Student: The target is exodeoxyribonuclease III from Poeciliinae: DKIIVFFDLETTGLDTSQCDIIQLAAVCEERVFNKYTVPQQNIDEGATEVNGFTVQSGHLVLYESPVETIPIDDLLTSFIDFLRSFQRPVLLAAHNVKRFDAPVLTRVMKKYDLYPQFQQVVSGFLDTLLLSKRLFLGMQSYSQVSLVKIFLQRSYDAHNAEEDAKMLQELYKVWRPDQFTVLASTSEFI
The starting antibody Fv is: VH: EVKLEESGGGLVQPGGSMKLSCAASGFTLNVYFMNWVRQSPEKGLEWVAEIVNIPNNEAIYYAESVKERFTILRDDSKSSVYLQMNSLRAEDTGIYYCSRETVLDEGRGAFVMDVWGAGTTVTVSS VL: DIQMTQSPTSLSASVGETVTITCRTSENVGRYLTWYQQKQGKSPQVLVYNAKNLADGVPSRFSGSGSGTQYSLKINSLQPEDFGTYYCQHTWSWPYTFGGGTKLEIK

Folding the sequences together gives this model.
């Protein structure tokens, strides 16, 4: 059957039609993908305040530490290879993925002519924000930070894509959602 | 008008028991995280306990210094939070505040105690 | 438990001065650091959350900074209403802990 791979993006801004990817991280069980790329546009000041990324002399820096990067096209092909390696249709899961991560990733895959290969390995997107709202009515907040604190009894570094993806996987394991609710929170490719 | 009002404090002998109450008004109690925090001249502010309500579940946390002696309770029908304190010790003396914990900054999530009551004084003395 | 060490324990200053209060944590608490102000005879009130964000209604002369294990609260151009006790607190994990407080007194 389908395998669920949890992922998260850090980007240069919140405009899904324009922003660049800075970091893509994905997690399934103990397997981890985590790659960075130097964006082709300036990082919004608001984004830097949240995610800690800056570009200094053409190099990506996270909170004053240099970060090893690869070109965006290599990042995307490596990600597709990572997903293909599971040898099963993949459901990509992220928090608020329907409104943010899926539009961004889809646009970037199309820009680099990788969308057909991407569609061969991914069956759809699972939105964990929608999932949480269907599972748990009447909560004060459905932000990932709030959910992690409530269900996992901890805080974490909310704008580190690898840690974000790992926390979503742990939430899913604790929630043990039924397949109907998962399907209802899933968007298939158009 | 969001308000918290503590009551039930007073003088008690070491080893005794006491139950504090916190009446909430102006908000729906069961949506929020609720805390007890105490204050003494020697230790300043000290977090005591938290009760978190989630659908069909709740989670309760205690400071190590009060664990197994204190019990935090919630009664949504009375919009109240309670702190049952048993086996009281001199170091439990202080002003006990009830506080509401909320999430500010929906993006990153900040858990802050945004509403406090005026406090109720507990004195454990022989 | 995460230990929170505030310094100085007390501070005397004149109106118009700039003061800085520090909070050092025994573990990385990230952005989950809150500053509370407590005036004499009152309960604490939120001043700064997420290390550097001012709560509603807090004057811009207050600023918070820091990350990891070292945090600061700065008060520019001190006013008479700023005297009281300041506490840092983390919400990184249970148990929550507070710093020992910094009493700010008029000189």
């Amino acid at each position: 059957d389908k395998i669920i791979v949890f992922f998260d993006l850090e980007t240069t801004g919140l405009d899904t039609s324009q922003c660049d990817i800075i970091q893509l991280a994905a997690v399934c069980e103990e397997r981890v993908f985590n790659k960075y790329t130097v964006p082709q546009q300036n990082i919004d000041e608001g984004a830097t305040e949240v995610n800690g990324f800056t570009v200094q002399s053409g190099h990506l820096v996270l909170y004053e530490s240099p970060v090893e990067t690869i070109p965006i096209d290599d990042l995307l092909t490596s990600f597709i290879d990572f997903l293909r390696s599971f040898q099963r249709p993949v459901l990509l899961a992220a928090h608020n993925v329907k409104r943010f991560d899926a539009p961004v990733l889809t646009r970037v895959m199309k820009k680099y002519d990788l969308y057909p290969q991407f569609q061969q390995v991914v069956s759809g997107f699972l939105d964990t924000l929608l999932l949480s709202k269907r599972l748990f009515l009447g909560m004060q907040s459905y932000s990932q930070v709030s959910l992690v604190k409530i269900f996992l009894q901890r805080s974490y570094d909310a704008h580190n894509a690898e840690e974000d993806a790992k926390m979503l996987q742990e939430l899913y394991k604790v929630w043990r959602p039924d397949q109907f609710t998962v399907l209802a929170s899933t968007s298939e490719f158009i | 008008e969001v308000k918290l009002e503590e009551s039930g404090g007073g003088l008690v002998q070491p080893g005794g028991s006491m139950k504090l109450s916190c009446a909430a008004s102006g908000f729906t109690l069961n949506v929020y995280f609720m805390n007890w925090v105490r204050q003494s001249p020697e230790k300043g502010l000290e977090w005591v306990a938290e009760i978190v309500n989630i659908p069909n579940n709740e989670a309760i946390y205690y400071a190590e210094s009060v664990k197994e002696r204190f019990t935090i309770l919630r009664d949504d029908s009375k919009s109240s939070v309670y702190l049952q304190m048993n086996s009281l010790r001199a170091e439990d003396t202080g002003i006990y505040y009830c506080s509401r914990e909320t999430v500010l900054d929906e993006g990153r999530g900040a858990f802050v105690m945004d509403v406090w009551g005026a406090g109720t004084t507990v004195t454990v003395s022989s | 438990d995460i230990q929170m060490t505030q310094s100085p324990t007390s501070l005397s200053a004149s109106v118009g001065e700039t003061v800085t209060i520090t909070c050092r944590t025994s573990e990385n608490v990230g952005r989950y650091l809150t500053w509370y102000q407590q005036k004499q005879g009152k309960s604490p009130q939120v001043l700064v959350y997420n290390a550097k964000n001012l709560a509603d209604g807090v004057p811009s002369r207050f600023s918070g900074s820091g990350s990891g294990t070292q945090y600061s609260l700065k008060i520019n151009s001190l006013q008479p209403e700023d005297f009281g006790t300041y506490y840092c607190q983390h919400t990184w994990s249970w148990p929550y802990t507070f710093g020992g407080g910094t009493k700010l007194e008029i000189k």

Tutor: All structures and binding effects here are computational predictions, not laboratory measurements.

Student: Numbering each chain sequentially, what happens with heavy-chain Val31Gly and Glu106Pro plus light-chain Arg31Phe and Tyr32His?

Tutor: Val31 rests on the target's Gln140, Glu106 hydrogen-bonds to Ser141, and Arg31 grazes Glu49. Tyr32 lies against Val145 and Ser155 and hydrogen-bonds to the Tyr156 backbone. The predicted effect is negative. No reliable pose emerges, so the new contacts are unknown.

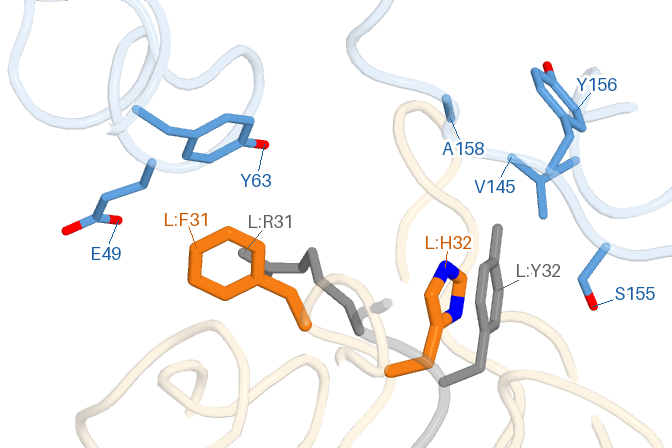
Light-chain Tyr32His and Arg31Phe near the target's Glu49, Ser155 and Tyr156, with old side chains gray, new ones orange and target residues blue. The close-ups each come from a single predicted structure, whose polar contacts are dashed; a bond that most other predictions lack is treated as absent in the text.

Student: What about heavy-chain Phe33Ile, Pro55Trp and Glu106Asn with light-chain Tyr32Gln?

Tutor: Phe33 meets the target's Ile150, and Pro55 sits against Phe136 and Met139; Glu106 and Tyr32 hold their hydrogen bonds. The design is predicted to impair binding. Its placement is uncertain, though tryptophan may be too bulky for proline's spot.

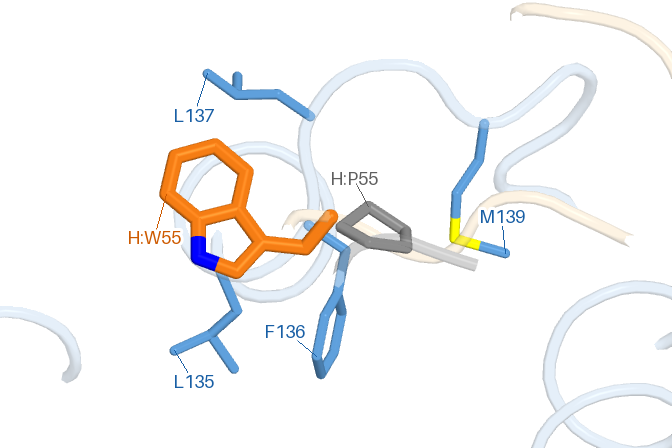
Heavy-chain Pro55Trp beside the target's Phe136 and Met139.

Student: And Phe33Ile, Val52Ile, Pro55Arg and Gly109Leu, all heavy-chain?

Tutor: Phe33 and Pro55 cover those hydrophobic target residues, Val52 has no steady partner, and Gly109 brushes Val145. This set is predicted to be damaging. The pose is unresolved, but a charged arginine could suit that greasy patch poorly.

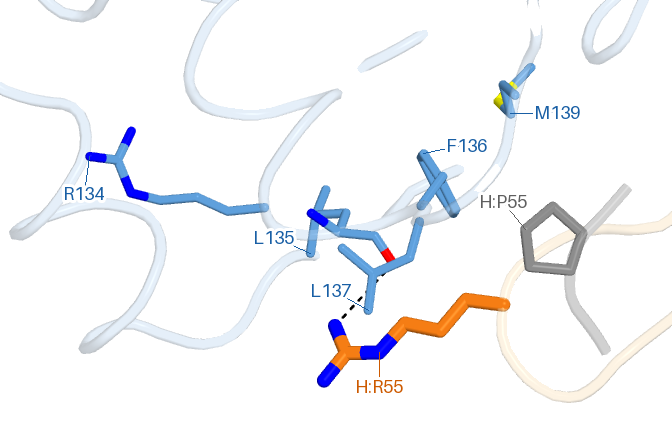
Heavy-chain Pro55Arg near the target's Phe136 and Met139.

Student: How does heavy-chain Phe111Ile fare alone?

Tutor: This CDR-H3 ring lies across Val145, Ser146 and Lys149 on a target helix. The predicted effect is negative. There is no dependable pose, but a branched side chain plausibly covers the helix less well than a flat ring.

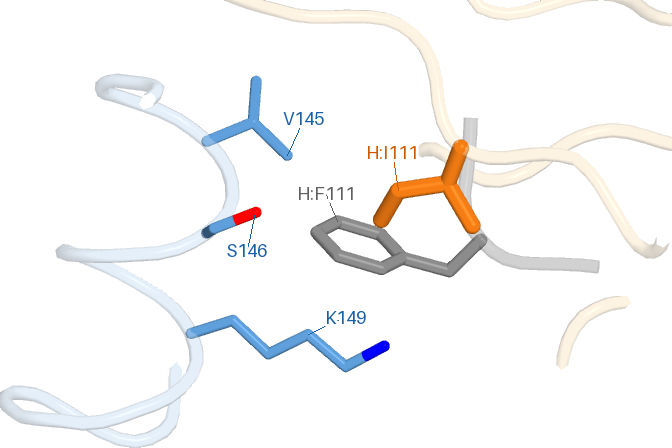
Heavy-chain Phe111Ile by the target's Val145, Ser146 and Lys149.

Student: Suppose we combine heavy-chain Val31Ile, Val52Glu and Thr102Ile with light-chain Tyr96Glu?

Tutor: Val31 touches the target's Gln140, Thr102 hydrogen-bonds to it, and Val52 lacks a stable contact. Tyr96 leans on Lys149 and hydrogen-bonds to it. The combination is predicted to impair binding, and leaves no clear geometry to single out a cause.

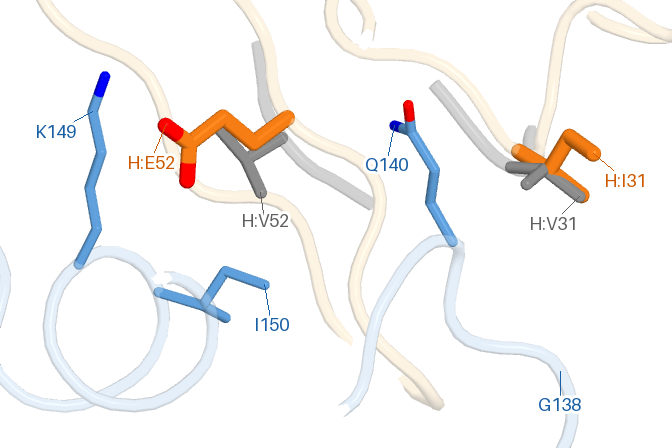
Heavy-chain Val31Ile and Val52Glu near the target's Gln140, Lys149 and Ile150.

Student: What of heavy-chain Pro55Gln, Gly109Tyr and Phe111Ile with light-chain Arg31Ser?

Tutor: Pro55 and Phe111 press against the target, while Gly109 and Arg31 only skim it. The design is predicted to be damaging. Its contacts are uncertain, but Phe111Ile, already unfavorable alone, may contribute.

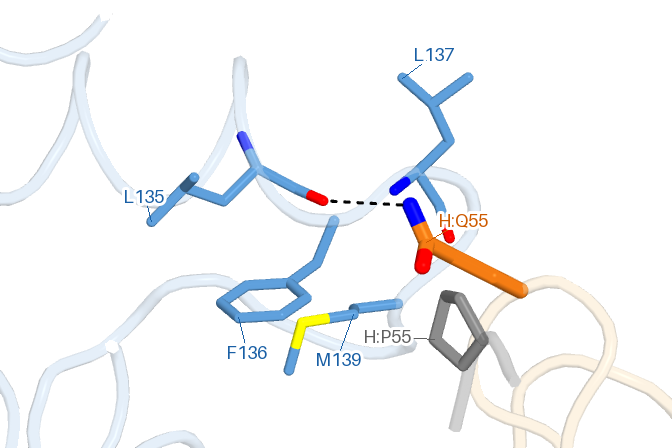
Heavy-chain Pro55Gln next to the target's Phe136 and Met139.

Student: And heavy-chain Glu101Asp, Arg108Asp and Phe111Met with light-chain Tyr32Arg?

Tutor: Glu101 grazes the target's Gln140 and Lys149, Arg108 rests on Val50, and the two rings cover Val145 and nearby residues. Here the predicted effect is negative. With no settled pose, losing both rings is only one possible explanation.

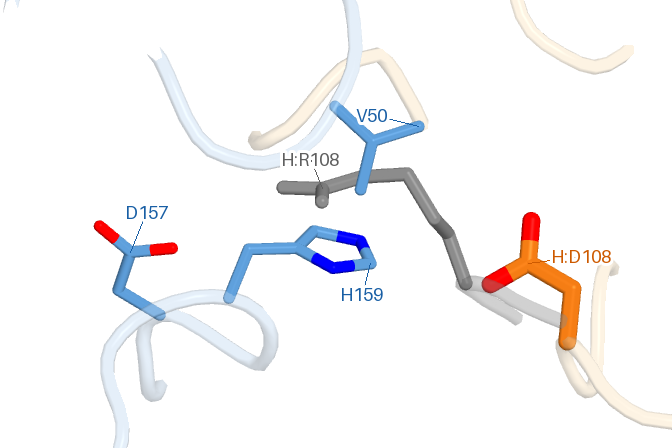
Heavy-chain Arg108Asp near the target's Val50, Asp157 and His159.

Student: How about heavy-chain Glu101Asp, Thr102Gln and Val103Leu with light-chain Tyr32Leu?

Tutor: All three heavy-chain residues meet the target's Gln140, Val103 through a backbone hydrogen bond and packing that extends to Ser141. Tyr32 bonds to Tyr156. These mutations are predicted to impair binding. The arrangement is unclear, though leucine cannot supply tyrosine's hydroxyl.

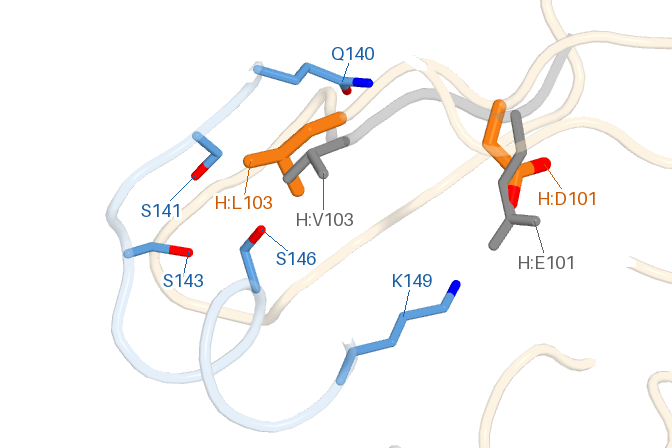
Heavy-chain Val103Leu and Glu101Asp near the target's Gln140, Ser141 and Lys149.

Student: What does heavy-chain Tyr32Trp do?

Tutor: This CDR-H1 tyrosine lies against the target's Gln140. The mutation is predicted to be damaging. Tryptophan cannot be placed reliably; perhaps its larger ring crowds the site.

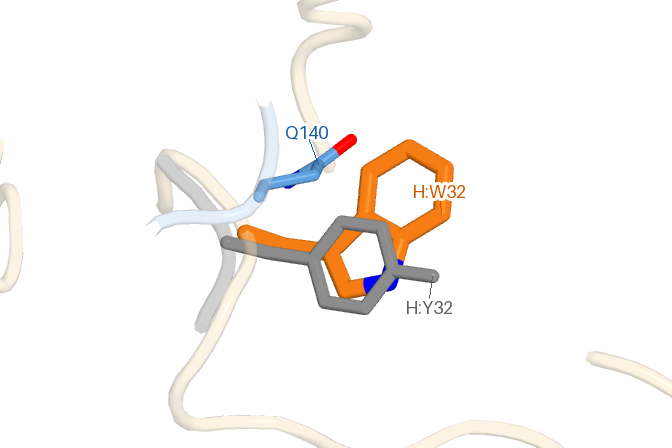
Heavy-chain Tyr32Trp beside the target's Gln140.

Student: And light-chain Tyr96Phe?

Tutor: From CDR-L3, Tyr96 both cushions the target's Lys149 and hydrogen-bonds to it. The predicted effect is negative. The pose is uncertain, but since only the hydroxyl is removed, that bond probably matters.

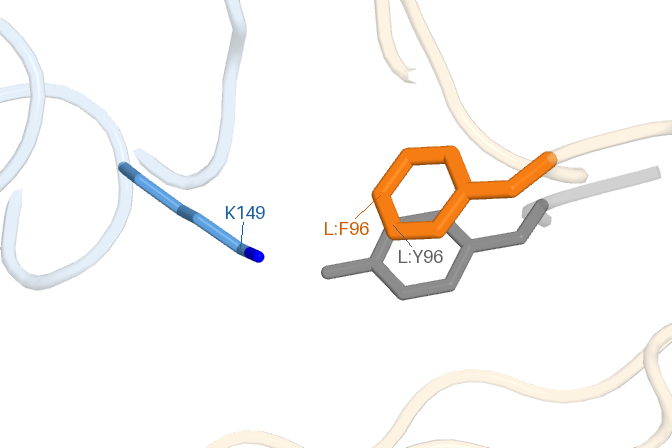
Light-chain Tyr96Phe by the target's Lys149.

Student: What about light-chain Tyr96Asn?

Tutor: It replaces the same Lys149 partner, and is predicted to impair binding. No firm contacts emerge. Asparagine can hydrogen-bond but is much shorter, so the position seems to need reach as well as polarity.

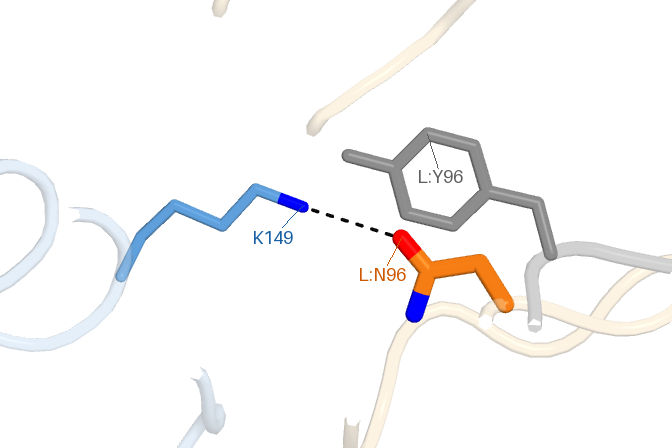
Light-chain Tyr96Asn by the target's Lys149.

Student: How does heavy-chain Thr102Ser fare?

Tutor: Thr102, in CDR-H3, hydrogen-bonds to the target's Gln140. The mutation is predicted to improve binding, and it joins the baseline. Serine only brushes Gln140, while light-chain Tyr32 and Tyr96 lose their packing on Val145 and Lys149, respectively. These contacts do not explain the gain.

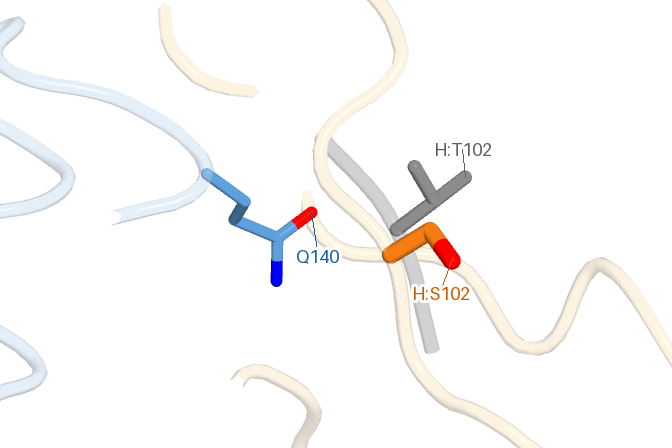
Heavy-chain Thr102Ser next to the target's Gln140.

Student: From that baseline, what about heavy-chain Ser102Arg with light-chain Thr91Leu, Trp92Asn and Trp94Thr?

Tutor: Ser102 skims the target's Gln140. Thr91 and Trp92 make backbone hydrogen bonds to Ser155, Trp92 covers Ser155 and Tyr156, and Trp94 covers Lys149 and Gln153. The predicted effect is strongly negative. No pose is trustworthy, but removing both tryptophans probably sacrifices much contact surface.

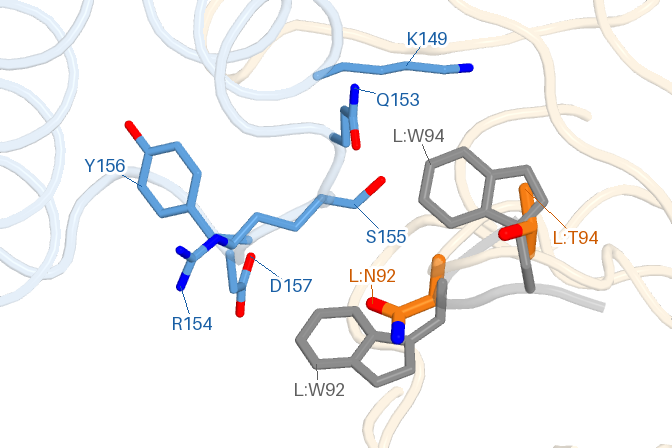
Light-chain Trp92Asn and Trp94Thr near the target's Lys149, Gln153, Ser155 and Tyr156.

Student: And heavy-chain Ala59Gly, Gly109Arg and Phe111Tyr with light-chain Tyr32Phe?

Tutor: Ala59 and Gly109 lightly touch the target's Gln153 and Val145, respectively. Phe111 rests on Ser146 and Lys149, and Tyr32 on Ser155 while bonding to Tyr156. This is predicted to be highly damaging. The geometry is unresolved; the lost hydroxyl at 32 or added bulk at 109 and 111 could contribute.

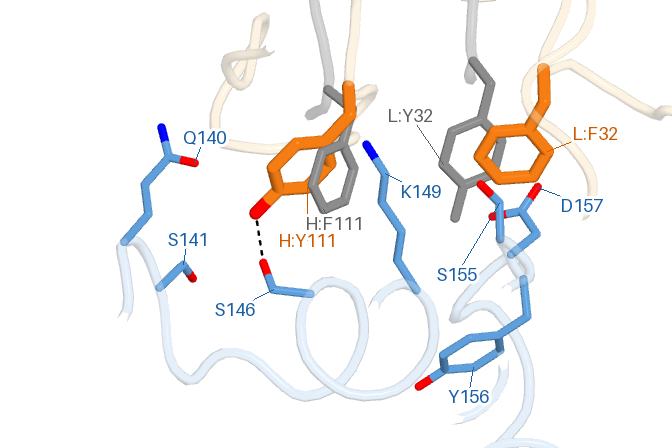
Light-chain Tyr32Phe and heavy-chain Phe111Tyr near the target's Ser146, Lys149, Ser155 and Tyr156.

Student: What happens with light-chain Trp92Phe alone?

Tutor: Trp92 spreads over the target's Ser155 and Tyr156, with a backbone hydrogen bond to Ser155. The mutation is predicted to impair binding severely. Although the pose is uncertain, aromaticity alone seems insufficient, and the broad indole may be needed.

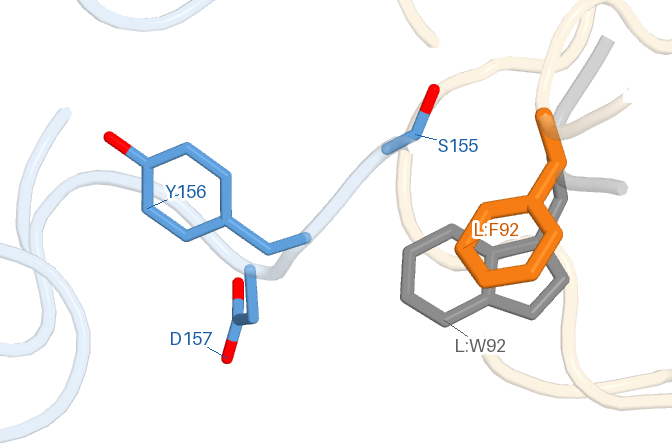
Light-chain Trp92Phe beside the target's Ser155 and Tyr156.

Student: What about Val31Ile, Phe33Glu, Val52Ile and Phe111His, all heavy-chain?

Tutor: In the baseline, Val31 grazes the target's Gly138 and Gln140, Phe33 lies on Lys149 and Ile150, Val52 has no steady contact, and Phe111 covers Ser146 and Lys149. The design is predicted to be highly advantageous and becomes the baseline.

Ile31 now nestles against Gln140, Glu33 keeps the Ile150 contact, and Ile52 brushes Lys149 and Ile150. His111 hydrogen-bonds to Ser146 and lies against Ser146, Lys149 and Ile150. Heavy-chain Glu50 gains a salt bridge to Lys149, which light-chain Trp94 no longer covers. A more polar, acidic pocket may suit that lysine, but no single mutation can be credited.

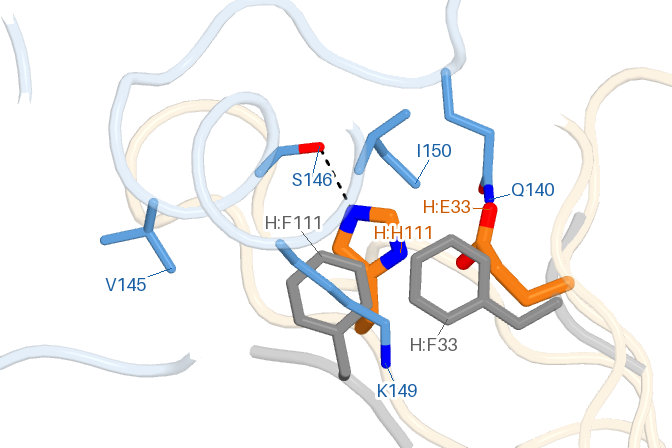
Heavy-chain Phe111His and Phe33Glu near the target's Ser146, Lys149 and Ile150.

Student: And heavy-chain Glu33Asp, Ser102Arg, Glu106His and Gly107Asn?

Tutor: Glu33 meets the target's Ile150, while Ser102 and Gly107 skim Gln140 and Ser143, respectively. Glu106 rests on Ser141 with a backbone hydrogen bond. The predicted effect is sharply negative. No clear pose emerges, though aspartate may fall short of Ile150 or the larger side chains may crowd CDR-H3.

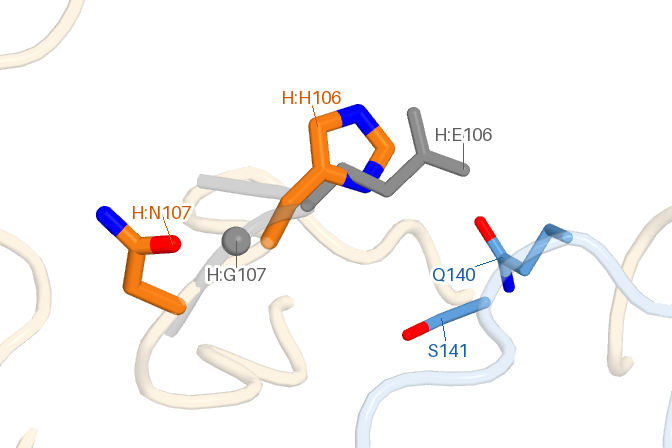
Heavy-chain Glu106His and Gly107Asn near the target's Gln140 and Ser141.

Student: Which design is best overall?

Tutor: The one carrying heavy-chain Val31Ile, Phe33Glu, Val52Ile, Thr102Ser and Phe111His. It is predicted to bind far better than the start, with moderate confidence in its interface: VH: EVKLEESGGGLVQPGGSMKLSCAASGFTLNIYEMNWVRQSPEKGLEWVAEIINIPNNEAIYYAESVKERFTILRDDSKSSVYLQMNSLRAEDTGIYYCSRESVLDEGRGAHVMDVWGAGTTVTVSS VL: DIQMTQSPTSLSASVGETVTITCRTSENVGRYLTWYQQKQGKSPQVLVYNAKNLADGVPSRFSGSGSGTQYSLKINSLQPEDFGTYYCQHTWSWPYTFGGGTKLEIK

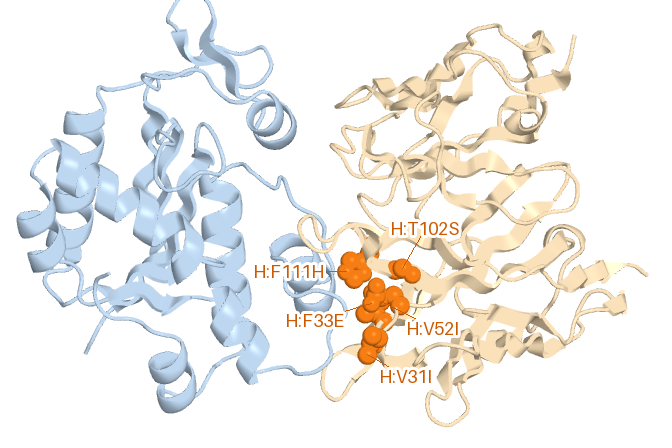
The whole final complex, with the target pale blue, the binder pale orange and side chains that differ from the start as orange spheres.

Student: What does this target want from a binder?

Tutor: The predictions favor surrounding its Lys149 with polar partners: salt bridges from heavy-chain Glu50 and Glu101, and a hydrogen bond from light-chain Tyr96. Beside them, heavy-chain His111 offers a flat ring that also bonds to Ser146, while Glu33 and Ile54 meet Ile150 and Pro55 meets Phe136 and Phe151.

At the target's Gln140 and Ser141, they favor packing from heavy-chain Ile31, Tyr32 and Val103, backbone hydrogen bonds from CDR-H3, and a small serine at 102. From Gln153 to Tyr156, they favor broad aromatics: light-chain Tyr32, Trp92 and Trp94.

The clearest things to avoid, each predicted to impair binding alone, are light-chain Trp92Phe, Tyr96Phe and Tyr96Asn, and heavy-chain Tyr32Trp and Phe111Ile. Replacing light-chain Tyr32 or heavy-chain Pro55, Glu106 or Gly109 also looks unfavorable, but those changes appear only in combinations, so that evidence is weaker.